User: Which surface of the target, a 2OG-Fe dioxygenase family protein from Enterobacterales, does this minibinder cover?

Target: MLLDNIFIEGAQFSSKTLQEQTFREMYDKLEFDPYANEKIRKRAYRRYTFTAKKGLVKSNNSTYFQTYDSNNVDGGKNRDFIDIPDEITNNELFKKTLLTDVDYIINKTKLNQFDIGVHPIRYVATEKHPSYSSPLWLHKDDEDLVFLHFLSKSDNAVGGDSIISKDGKSINIVKSLSTFMDTIVLTKEFFHAVTPLGCTQQNSTSYRDILLVTLESKVQKK

Starting binder: DRFKSILKFQLEELKIIDKQLDKLIEERKEKGDKDEEEDEEIKKAKKTVKKLIKIFKNKIEKN

Reply: It covers a patch of loops and strands. Binder helix 1 runs past the target's Tyr132, Leu136, Trp137 and Ile171, while helix 2 lies over Pro130, Val158 and Val174, and both reach Pro196. Charged target residues, including Glu38 and Lys175, border this largely nonpolar surface. All structures and binding effects here are computed, not measured.

User: What happens in the first trial, T48A?

Reply: Predicted binding is greatly reduced. Binder Thr48, in helix 2, rests against the target's Val158, and with alanine there is no reliable placement of the binder. Losing the branched side chain may leave Val158 poorly covered. Thr48 stays.

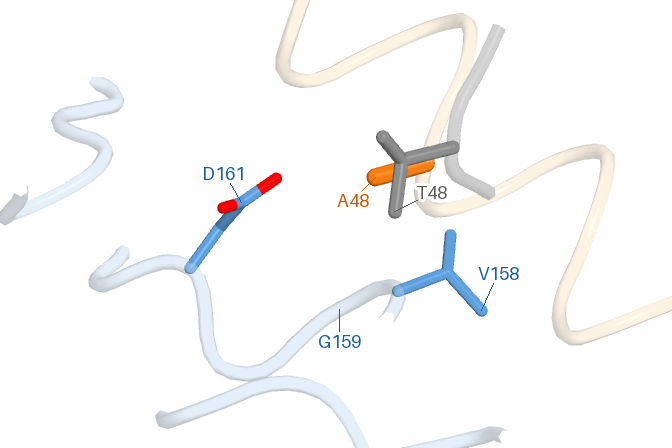
T48A, overlaid on the earlier pose near target Val158, Gly159 and Asp161, with the old side chain gray, the new one orange and target residues blue. Dashes in these pictures mark polar contacts in a single prediction; a bond that most other predictions lack is treated as absent in the text.

User: How does F56K fare?

Reply: It sharply reduces predicted binding. Phe56 in helix 2 lies against the target's Pro130 and Pro196, and the lysine variant has no dependable pose. Proline rings are good partners for an aromatic face, which a flexible, charged chain probably cannot replace. The mutation is dropped.

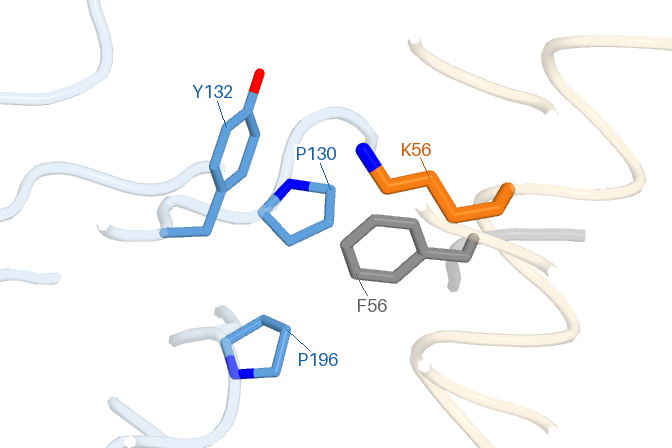
F56K beside target Pro130, Tyr132 and Pro196.

User: What about Q20Y?

Reply: Predicted binding is much reduced, so Gln20 remains. This helix 1 residue touches the target's Ile171, whereas tyrosine leaves the binder's position uncertain. A rigid ring may be hard to fit where glutamine can bend.

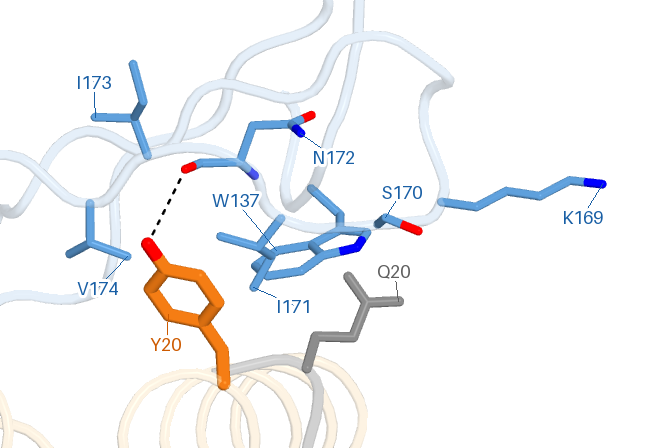
Q20Y near target Trp137, Ile171 and Val174.

User: And Q10H?

Reply: Predicted binding is improved, and this becomes the best design so far. Gln10 in helix 1 contacts the target's Tyr132 and Leu136; histidine keeps Tyr132 and meets Pro135 instead. Binder Phe9 also gains Pro135, while Leu14 loosens from Pro196. A compact, polar ring plausibly suits this loop, with its mix of rings and hydrogen-bonding groups.

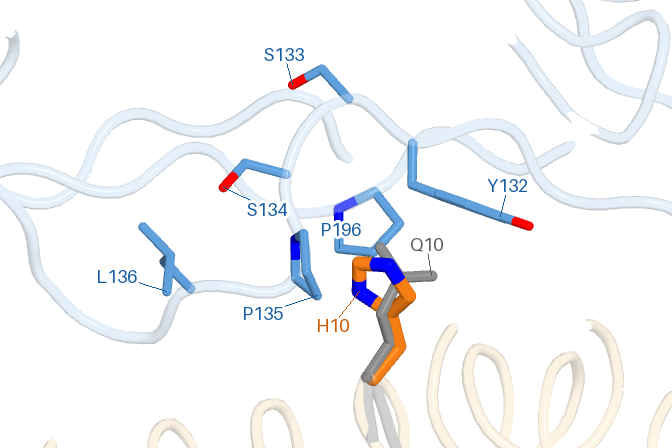
Q10H among target Tyr132, Ser134, Pro135 and Leu136.

User: With His10 in place, what does F56D do?

Reply: The result is a large reduction in predicted binding. Where Phe56 covers the target's Pro130 and Pro196, aspartate gives no trustworthy arrangement. Both charges fare badly, suggesting that the lost nonpolar ring matters more than the sign of the charge.

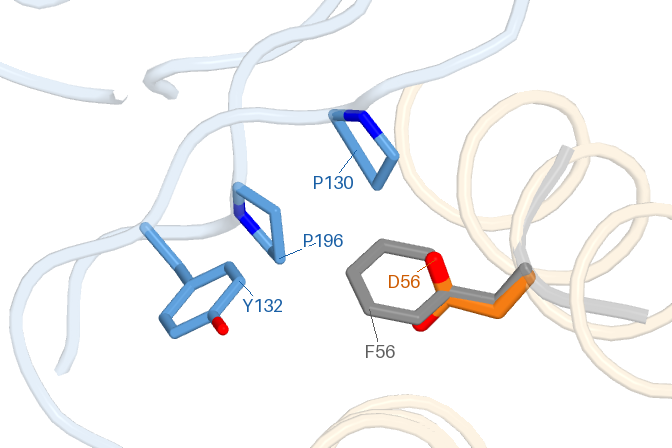
F56D, overlaid on the earlier pose near target Pro130, Tyr132 and Pro196.

User: And F56P?

Reply: Predicted binding is again greatly reduced, and Phe56 is retained. No convincing complex emerges to replace its contacts with the two target prolines. Proline also removes the aromatic face and, lacking a backbone NH, may distort helix 2.

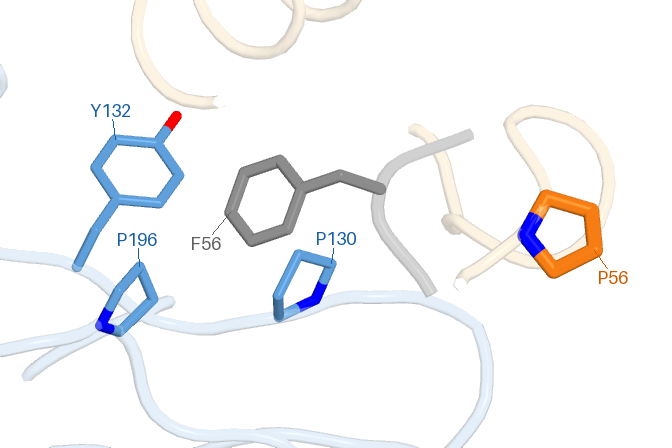
F56P, overlaid on the earlier pose near target Pro130, Tyr132 and Pro196.

User: What comes of Q20D?

Reply: It reduces predicted binding heavily and is discarded. Gln20 reaches the target's Ile171, but the aspartate variant cannot be placed with confidence. Aspartate is shorter, charged and less comfortable in a helix. Taken with tyrosine, this suggests a preference for a flexible, neutral side chain.

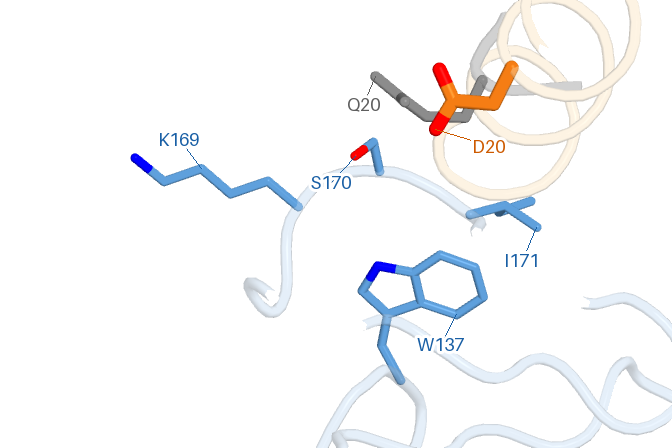
Q20D near target Trp137, Lys169, Ser170 and Ile171.

User: How about F9Y?

Reply: Predicted binding is essentially unchanged. Phe9 in helix 1 leans on the target's Pro135, while tyrosine hydrogen-bonds to Asn72 instead. Binder Phe3, His10 and Leu14 pick up target Asn37, Leu136 and Pro196, respectively. A new hydrogen bond need not bring a net gain, perhaps because it replaces bonds to water. Phe9 stays.

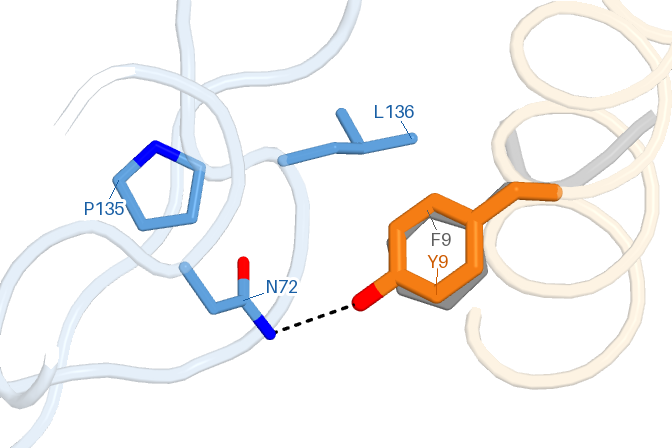
F9Y beside target Asn72, Pro135 and Leu136.

User: What is the effect of L14E?

Reply: Predicted binding is strongly reduced, so it is set aside. Leu14 in helix 1 only grazes the target's Pro196 at this stage, yet glutamate leaves no well-defined pose. That slight contact hardly explains the loss; burying a charge or disturbing the binder's own packing might.

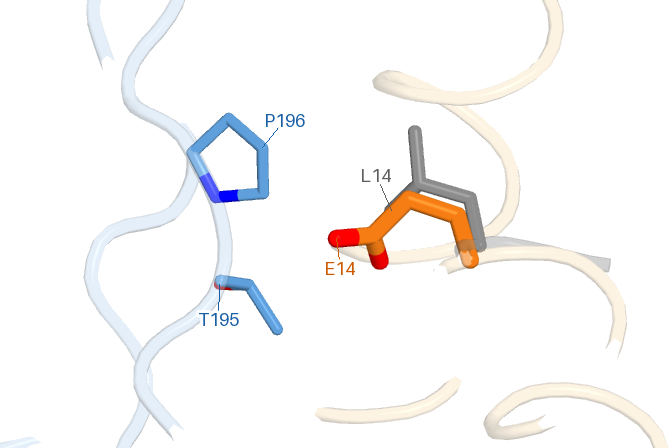
L14E, overlaid on the earlier pose near target Thr195 and Pro196.

User: What does F3K do?

Reply: It greatly improves predicted binding and joins His10 in the best design so far. Phe3, near the start of helix 1, lies against the target's Glu38 and His129; lysine gives up His129 and forms a salt bridge with Glu38. A positive charge likely suits this acidic edge better than a nonpolar ring.

Other contacts shift too. Binder Arg2 pairs with target Asp74, though it also approaches the like-charged Lys77. Binder Ile6 moves from Tyr132 to Val73, Phe9 leaves Pro135, and Phe56 leaves Pro196. The gain may therefore reflect a broader resettling.

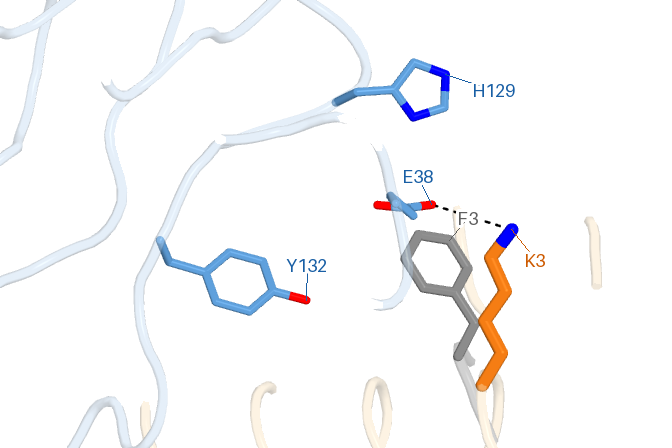
F3K near target Glu38, His129 and Tyr132.

User: And L24F?

Reply: Predicted binding is improved, and Phe24 is carried forward with Lys3 and His10. Leu24 in helix 1 touches the target's Ile171, and phenylalanine extends that contact to Asn172 and Val174. The broader ring appears to cover more of this largely nonpolar strand.

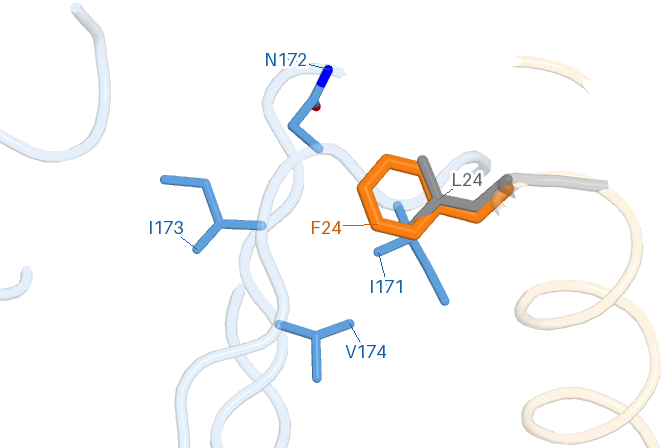
L24F against target Ile171, Asn172, Ile173 and Val174.

User: How does I6M compare with that design?

Reply: It leaves predicted binding about the same. Ile6 in helix 1 contacts the target's Val73, whereas methionine reaches Asn37, and binder His10 loses its contact with Ser134. This edge seems to accept either nonpolar shape, and Ile6 is kept.

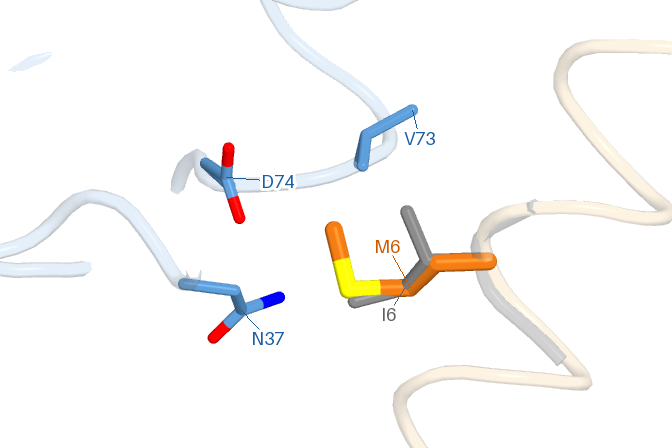
I6M near target Asn37, Val73 and Asp74.

User: What about A45V?

Reply: Predicted binding is effectively unchanged, so Ala45 remains. This helix 2 residue now sits against the target's Asp161. Valine keeps that contact and adds Val174, while binder Phe56 regains Pro196. There seems to be room for valine, though its weaker helix preference may offset the extra contact.

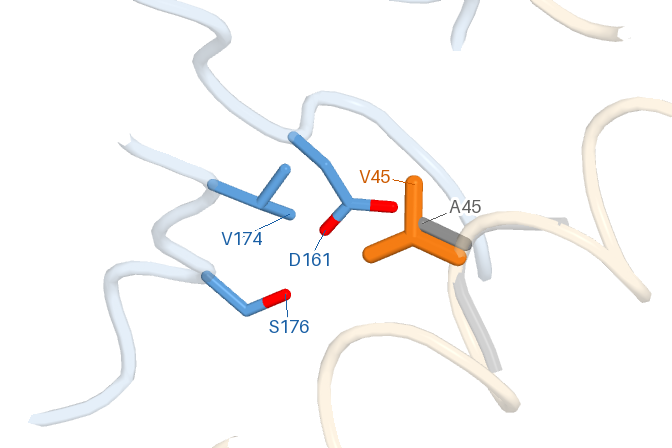
A45V beside target Asp161, Val174 and Ser176.

User: How does K59A turn out?

Reply: Predicted binding is reduced, and Lys59 is retained. Near the end of helix 2, it now forms a salt bridge with the target's Glu38 and a hydrogen bond to His129. Alanine makes neither and merely brushes Lys128 and Pro130. Elsewhere, some contacts appear, such as binder Ile6 with Tyr132, and others vanish, such as binder Leu14 with Leu136. The missing polar interactions are the likeliest cause.

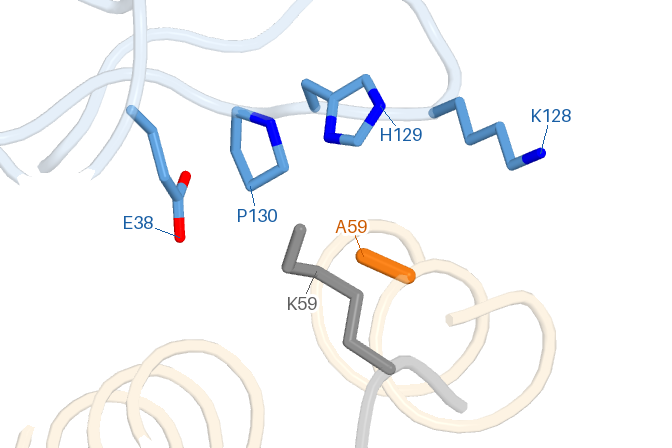
K59A near target Glu38, Lys128, His129 and Pro130.

User: And K4L?

Reply: Predicted binding is practically unchanged. Neither lysine nor leucine at this helix 1 position makes a lasting contact with the target, which probably explains the indifference. Lys4 stays.

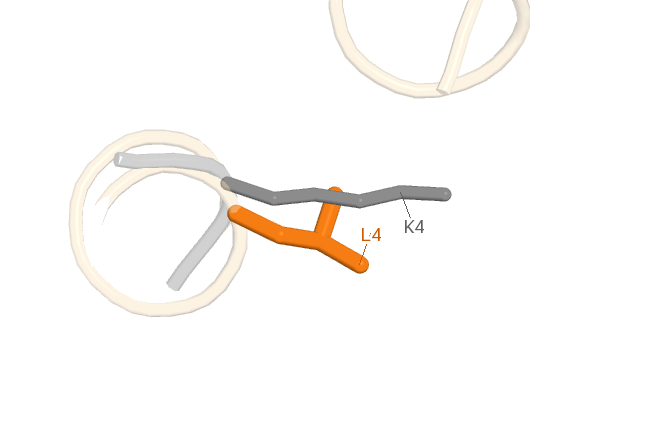
K4L, with no target residue close enough to be drawn.

User: What happens with I17T?

Reply: Predicted binding is greatly reduced, and the mutation is dropped. Both Ile17 and threonine, midway along helix 1, touch the target's Trp137. However, binder Glu13 loses its hydrogen bond to the Trp137 backbone and its contact with Pro135, and His10 loses Ser134. The smaller, more polar side chain may seat the helix less well against this whole loop.

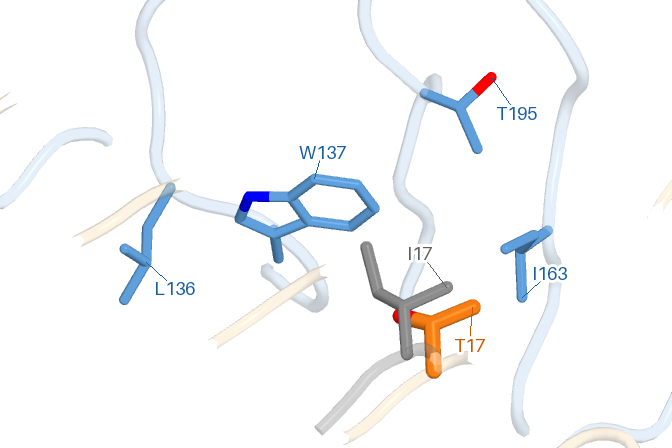
I17T among target Leu136, Trp137, Ile163 and Thr195.

User: What does K3R do?

Reply: It leaves predicted binding roughly unchanged, and Lys3 is kept. In the best design so far, Lys3 only skims the target's Glu38, and arginine just brushes Asn37. The earlier gain may thus owe more to positive charge in the area, or to removing phenylalanine, than to a fixed salt bridge.

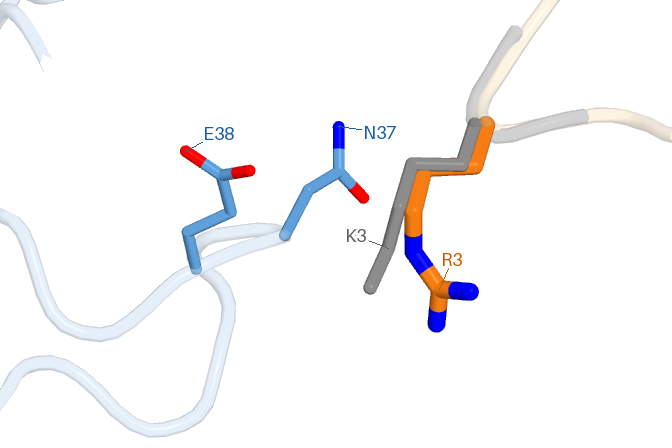
K3R near target Asn37 and Glu38.

User: Which design is best overall, and what does this target want from a binder?

Reply: The best is F3K+Q10H+L24F, with a confidently modelled interface and greatly improved predicted binding over the start.

Final binder: DRKKSILKFHLEELKIIDKQLDKFIEERKEKGDKDEEEDEEIKKAKKTVKKLIKIFKNKIEKN

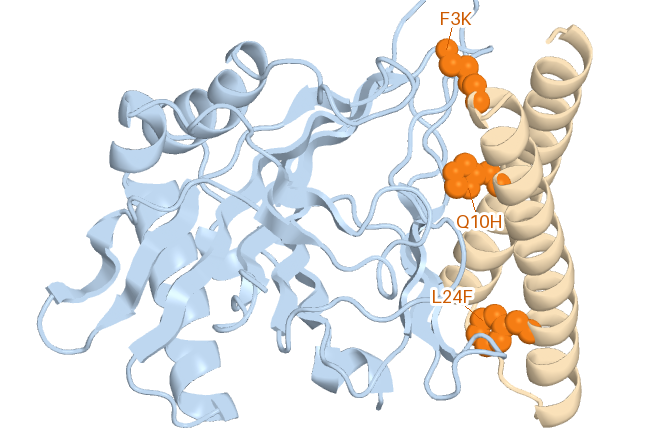
The whole final complex, with the target pale blue, the binder pale orange and the side chains that differ from the start as orange spheres.

The predictions favor nonpolar coverage in the middle of the site. On helix 1, that means Leu14 by the target's Leu136 and Pro196, Ile17 against Trp137, and an aromatic Phe24 across Ile171 to Val174. On helix 2, it means an aromatic Phe56 against Pro130 and Tyr132, with Thr48 covering Val158.

They also favor well-placed polar side chains: binder His10 hydrogen-bonding to target Ser134, a neutral Gln20 beside Trp137 and Ile171, and Lys59 pairing with Glu38 and His129. Binder Glu13 hydrogen-bonds to the backbone of Leu136 and Trp137, though no trial tests it directly. Position 3 does better with lysine or arginine than with phenylalanine, while positions 4, 6, 9 and 45 tolerate the substitutions tried.

The predictions argue against charge at binder positions 14 and 56, proline at 56, threonine at 17, tyrosine or aspartate at 20, and trimming 48 or 59 to alanine.